# Mutating a nanobody against Caulobacter ribonuclease VapC

The starting design is a 116-residue nanobody whose three binding loops, CDR1 to CDR3, rest against helices and loops of its target, the Caulobacter ribonuclease VapC.

Target: MVVDSSAIYAIIAGEPEREQLSDVLDAASRAWVSAATLTECVVVMLGKKTPGDPVAILERFIRIYRLKVVPVDEAQWRLAAEALSRFGKGRHPARLNYGDSFSYALARSLDAPLLFKGDDFAHTDIRPAL

Starting design: QVQLQESGGGLVQPGGSLRLSCAASGDVDDIIIVGWYRQSPGKQRELVATINIFGETEHVYSVKGRFTISRENAKNAWYLQMNSLKPEDTGVYYCHAIDLRPRSSWGQGTQVTVSS

Numbering is sequential along each chain. In CDR1, D30 forms a salt bridge with target R60. In CDR2, F54 lies against a largely hydrophobic patch around target I12, and E56 pairs with target K48. CDR3 reaches target S22, I64 and Y65.

Every structure and outcome here is a computed prediction, not a laboratory measurement. Each variant is made from, and compared with, the best design so far, called the template.

## G to D at position 55

Problem: G55 in CDR2 has no steady target contact. Is the aspartate variant a stronger or weaker binder than the starting design?

Solution: Stronger, by prediction, and it becomes the template. D55 touches and hydrogen-bonds to target T50, which probably outweighs binder I53 leaving target I12.

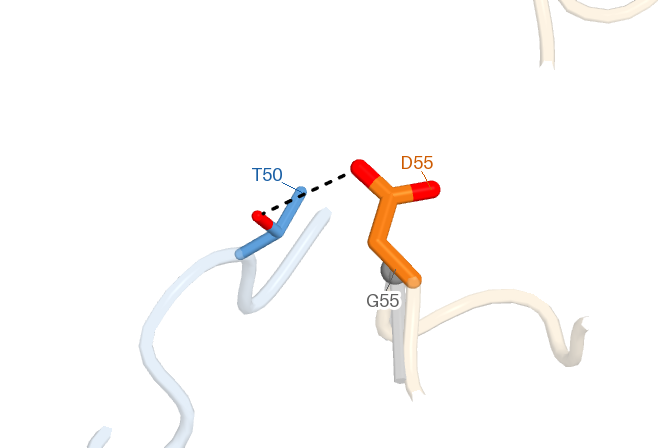
G to D at position 55 beside target T50, with the old residue gray, the new orange and the target blue. The close-ups each come from a single predicted structure, whose polar contacts are dashed; the text follows the consensus of the predictions, so the two can differ.

## F to Q at position 54

Problem: F54 in CDR2 nestles against target Y9, I12, A13, M45, K48 and P51. Is glutamine a help, a hindrance, or neither?

Solution: A large predicted hindrance. Q54 hydrogen-bonds to target Y9 and T50, but binder D55 and E56 lose their partners. Polar bonds seem a poor substitute for a ring covering hydrophobic surface.

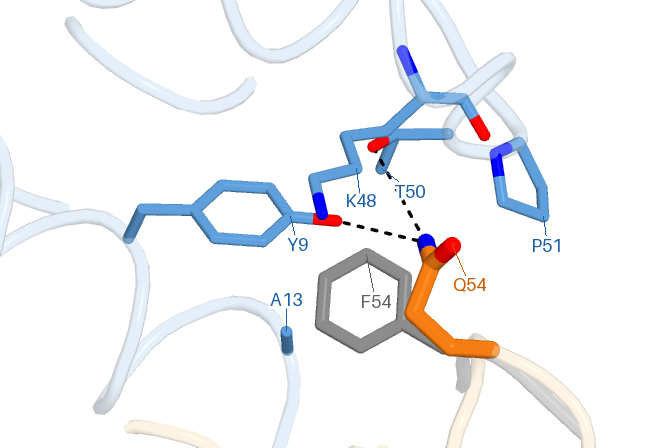
F to Q at position 54 near target Y9, A13 and T50, with the old binder overlaid on the new pose.

## P to V at position 102

Problem: P102 in CDR3 rests on target S22. Where does the valine variant stand relative to the template?

Solution: Ahead in predicted binding, so it is the new template. V102 reaches target R18 and E19 as well as S22. Broader coverage of this helix likely offsets a lost backbone hydrogen bond between binder R101 and target Y65.

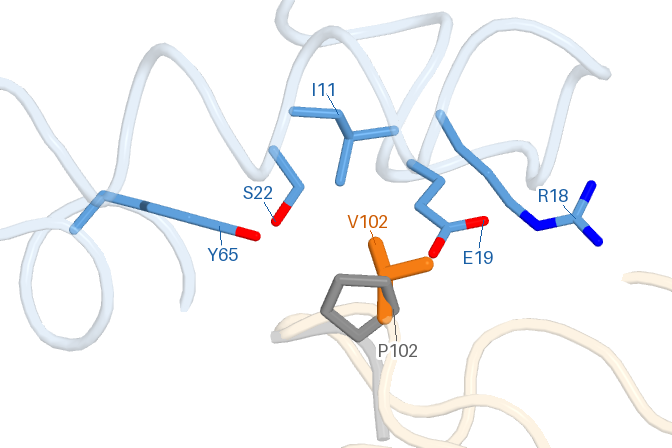
P to V at position 102, with target R18, E19 and S22.

## I to L at position 32, F to N at position 54

Problem: I32 in CDR1 touches target I12, and binder F54 covers the hydrophobic patch. Do leucine and asparagine improve binding, or are they a liability?

Solution: They are a severe predicted liability. L32 meets target I11 and I12, while N54 hydrogen-bonds to target Y9 and T50. The missing ring is a plausible cause, though neither mutation is tested alone.

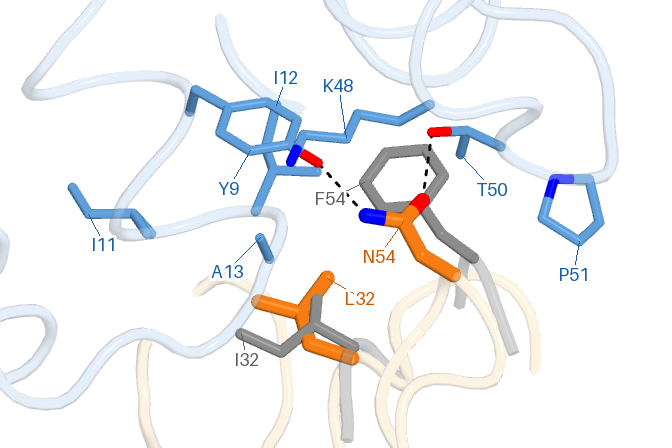
I to L at position 32 and F to N at position 54, with target Y9, I11, I12 and T50.

## F to E at position 54, E to Q at position 56

Problem: In CDR2, F54 covers the patch and E56 forms a salt bridge with target K48. Do glutamate at 54 and glutamine at 56 make the binder stickier?

Solution: No, far less sticky, as modelled. E54 hydrogen-bonds to target Y9 and touches K48, while Q56 finds no steady partner. Losing both ring and salt bridge probably hurts, in unknown proportions.

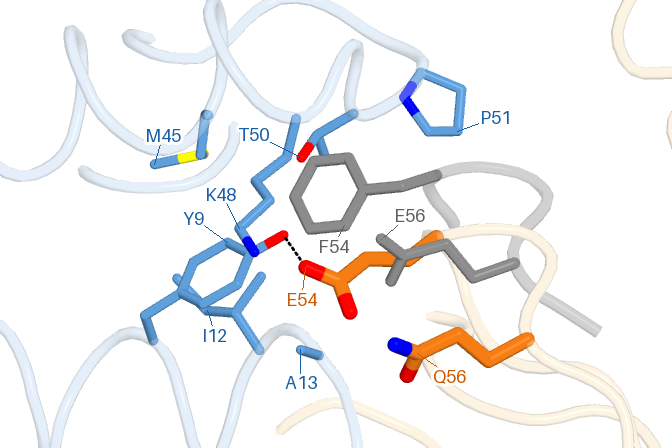
F to E at position 54 and E to Q at position 56, with target Y9 and K48.

## D to N at position 30

Problem: D30 in CDR1 pairs its charge with target R60. What does asparagine do to the strength of the complex?

Solution: Nothing notable is predicted, and the template stays. N30 only grazes target R60 and I64, while binder L100 gains contact with R60. The salt bridge appears dispensable.

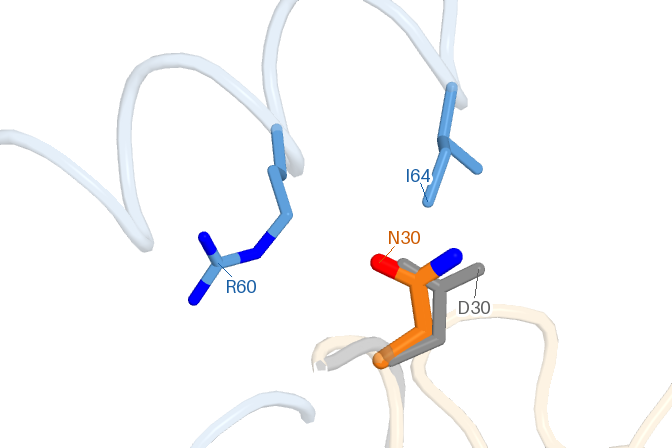
D to N at position 30, with target R60 and I64.

## D to Q at position 29

Problem: D29 in CDR1 leans on target R60. Is the glutamine variant a stronger or weaker binder?

Solution: Neither; it is predicted about on par and is not kept. Q29 also leans on target R60, suggesting that this contact needs no negative charge.

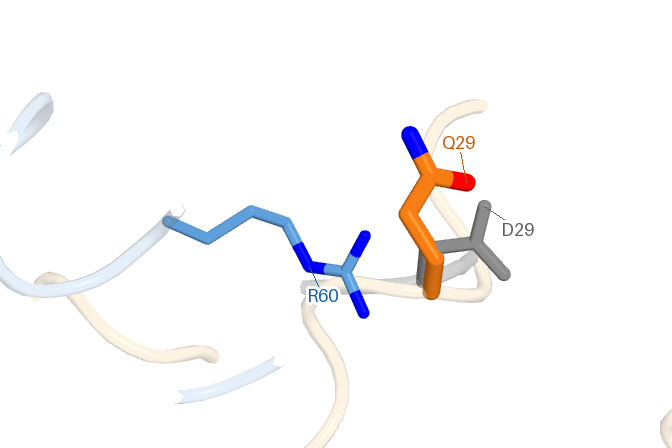
D to Q at position 29, with target R60.

## D to N at position 30, I to L at position 33

Problem: In CDR1, D30 pairs with target R60, and I33 skims target G14. Are asparagine and leucine together a help, a hindrance, or neither?

Solution: A predicted help, and both enter the template. N30 grazes target R60 and I64, and L33 brushes target G14 and R18. Binder I98 and L100 gain contact with target R18 and R60, respectively. Since N30 alone is neutral, L33 probably matters, by itself or with N30, perhaps by settling CDR3.

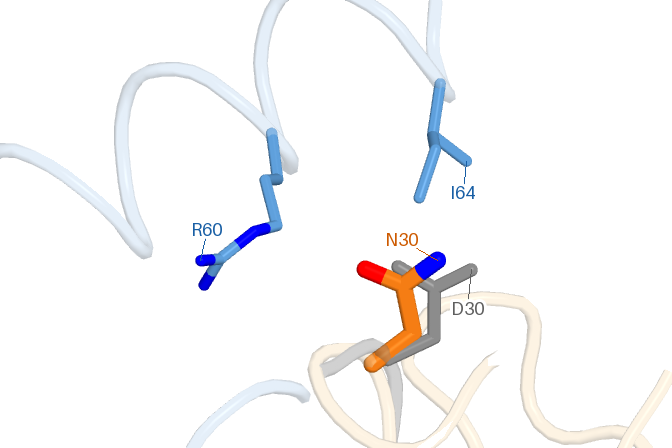
D to N at position 30 in the double variant, with target R60 and I64.

## I to V at position 98

Problem: I98 in CDR3 lies against target R18. Where does the valine variant stand?

Solution: Level with the template in predicted binding, so I98 stays. The shorter V98 scarcely reaches target R18, which suggests this contact contributes little by itself.

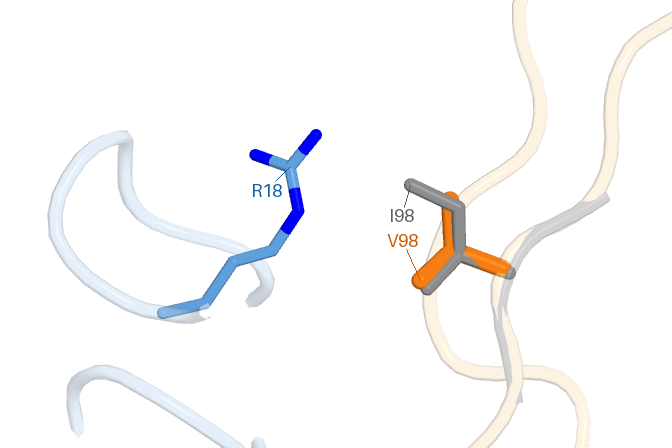
I to V at position 98, with target R18.

## D to E at position 29

Problem: D29 in CDR1 now only brushes target R60. Does glutamate improve binding, or is it a liability?

Solution: Neither; it is computed as neutral and is not kept. E29 makes a backbone hydrogen bond with target R60, and binder N30 also hydrogen-bonds to that arginine. The contacts do not explain the lack of benefit.

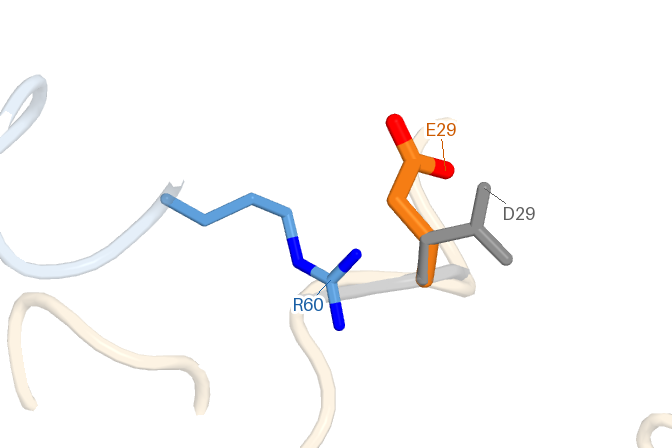
D to E at position 29, with target R60.

## V to I at position 102

Problem: V102 in CDR3 sits against target R18, E19 and S22. Does isoleucine make the binder stickier?

Solution: No, about equally sticky in the prediction, so V102 stays. I102 meets the same residues, so its extra carbon apparently adds little. Binder N30 gains a hydrogen bond to target R60, while binder I98 leaves target R18.

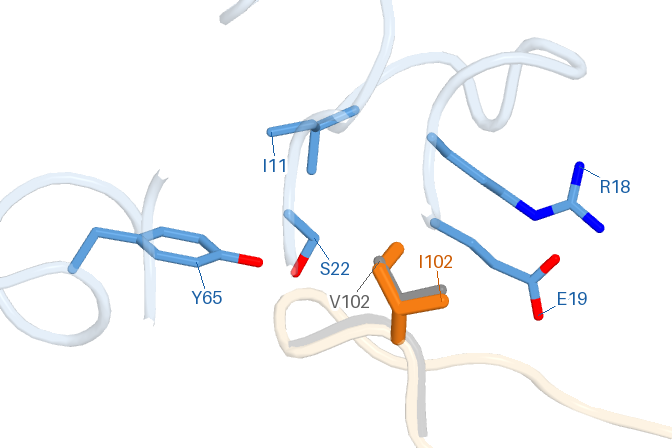
V to I at position 102, with target R18, E19 and S22.

## F to P at position 54

Problem: F54 in CDR2 spans the patch that includes target Y9, I12 and M45. What does proline do to the strength of the complex?

Solution: It greatly weakens the modelled complex. P54 merely skims the patch, and binder D55, I98 and L100 each lose some contact. Being nonpolar seems insufficient: proline lacks the phenyl ring's reach and may also distort the loop.

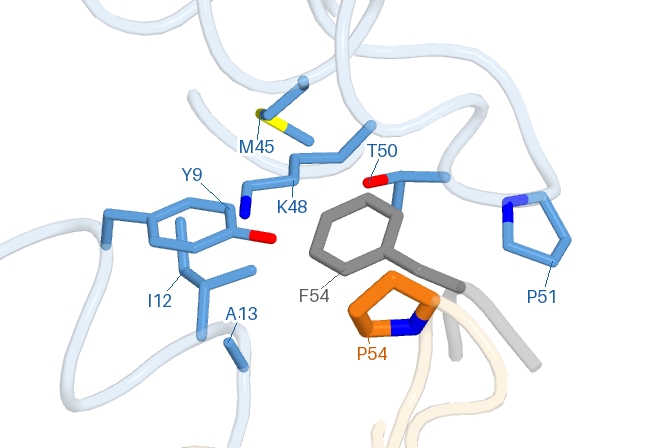
F to P at position 54, with target Y9, I12, A13 and M45.

## D to Q at position 55, E to R at position 56

Problem: In CDR2, D55 touches target T50 and E56 pairs with target K48. Is the variant with glutamine and arginine a stronger or weaker binder?

Solution: Weaker, by prediction. Q55 shifts to target P51, binder F54 trades target P51 for T50, and R56 has no steady contact. Replacing a salt bridge with like charges may be the cost, though the two mutations are not separated.

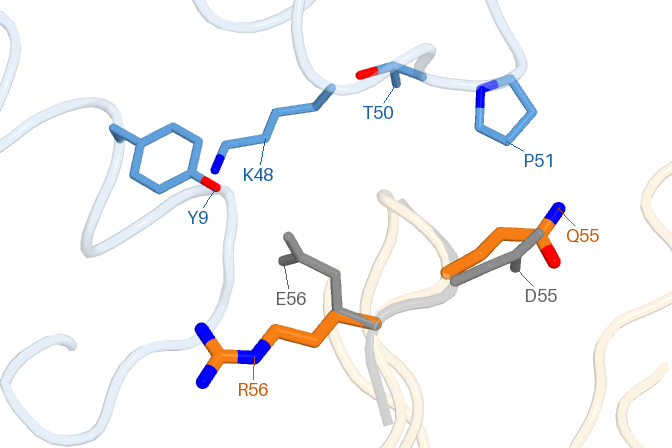
D to Q at position 55 and E to R at position 56, with target K48, T50 and P51.

## I to W at positions 53 and 98

Problem: I53 in CDR2 lightly touches target I12, T50 and I57, and I98 in CDR3 meets target R18. Are two tryptophans a help, a hindrance, or neither?

Solution: A predicted hindrance. W53 presses on target I12, T50, G52, D53 and I57, with a backbone hydrogen bond to T50, and W98 covers target R18 and E19. However, binder F54 loses target P51 and binder D55 loses target T50. The added bulk may unseat CDR2, but neither mutation can be blamed alone.

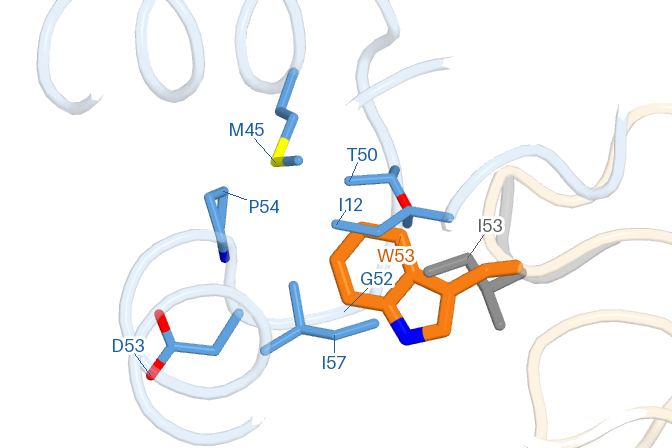
I to W at position 53, with target I12, T50, G52, D53 and I57.

## R to L at position 101

Problem: R101 in CDR3 forms a salt bridge with target D26 and touches target I64. Where does the leucine variant stand?

Solution: Level in predicted binding, so R101 stays. L101 lies against target D26, I64 and Y65 and makes a backbone hydrogen bond with S22, which plausibly compensates for the salt bridge.

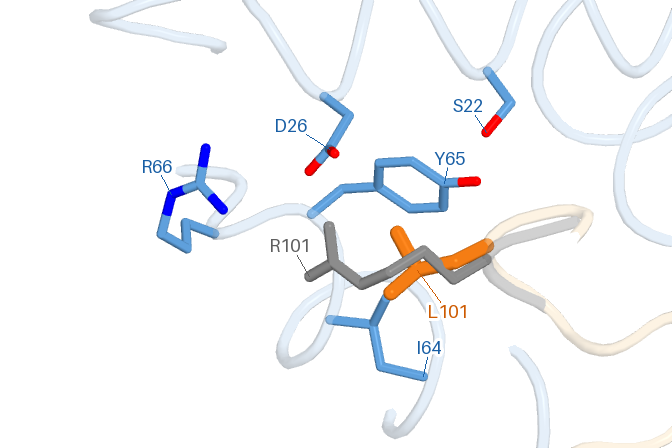
R to L at position 101, with target S22, D26, I64 and Y65.

## E to W at position 56

Problem: E56 in CDR2 lies along target K48 and pairs with its charge. Does tryptophan improve binding, or is it a liability?

Solution: It is a major predicted liability. W56 finds no steady partner, binder F54 loses target I12 and P51, and binder D55 loses target T50. As every variant lacking E56 falls behind, its salt bridge probably helps hold CDR2 in place.

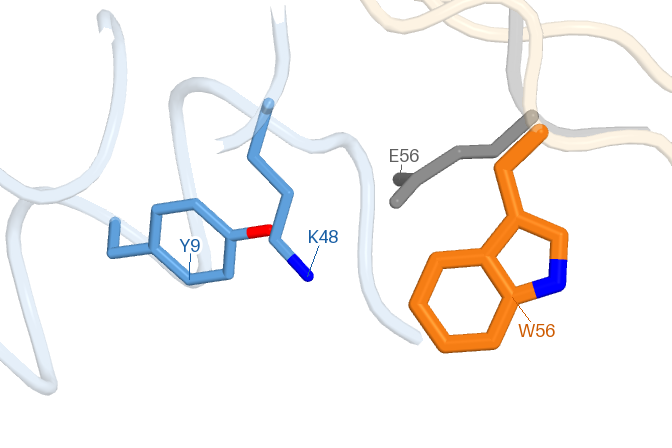
E to W at position 56, with target Y9 and K48.

## I to V at position 53, F to K at position 54

Problem: In CDR2, I53 grazes target I12, T50 and I57, while F54 covers the patch. Do valine and lysine make the binder stickier?

Solution: No, it is predicted to be far less sticky. Its placement on the target is too uncertain to read contacts from. A charge on the hydrophobic patch is a plausible cause, though valine may contribute.

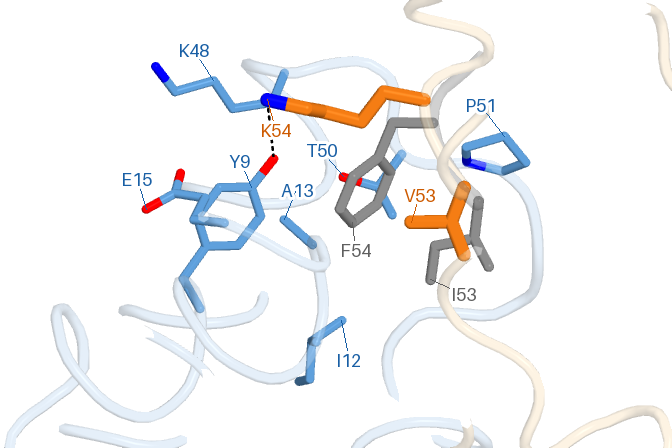
I to V at position 53 and F to K at position 54, with target Y9, I12, A13 and K48.

## The resulting design

The best design carries G to D at position 55, P to V at position 102, D to N at position 30 and I to L at position 33. It is predicted to bind far better than the starting design, with a confidently modelled interface.

Final design: QVQLQESGGGLVQPGGSLRLSCAASGDVDNIILVGWYRQSPGKQRELVATINIFDETEHVYSVKGRFTISRENAKNAWYLQMNSLKPEDTGVYYCHAIDLRVRSSWGQGTQVTVSS

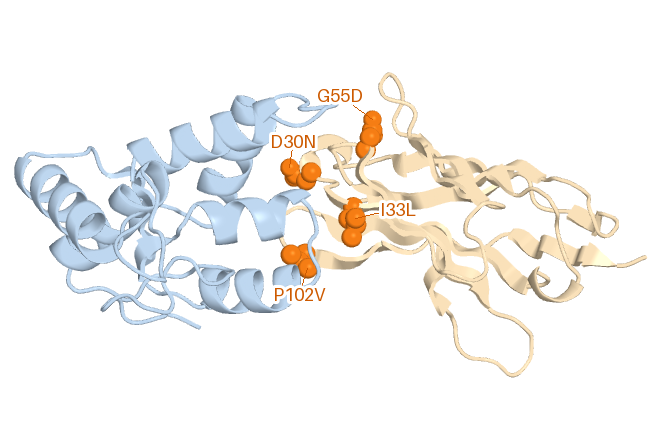
The whole final complex, with the target pale blue, the binder pale orange and the mutated side chains as orange spheres.

## What does this target want from a binder?

Above all, the predictions favor a CDR2 with phenylalanine at 54, covering the patch around target Y9, I12, A13 and M45, and glutamate at 56, pairing with target K48. Between them, aspartate at 55 does better than glycine beside target T50.

In CDR3, they favor a branched hydrophobic residue at 102, valine or isoleucine, against target R18, E19 and S22. Binder L100 rests on target I57, R60 and I64, though no variant tests it. In CDR1, they favor L33 together with N30. Binder positions 29, 30, 98 and 101 tolerate the single mutations tried, and salt bridges to target R60 and D26 appear optional.

The predictions disfavor polar, charged or proline replacements for binder F54, giving up the negative charge at 56, and paired tryptophans at 53 and 98. Extra contacts seem worth little when they disturb the seating of CDR2.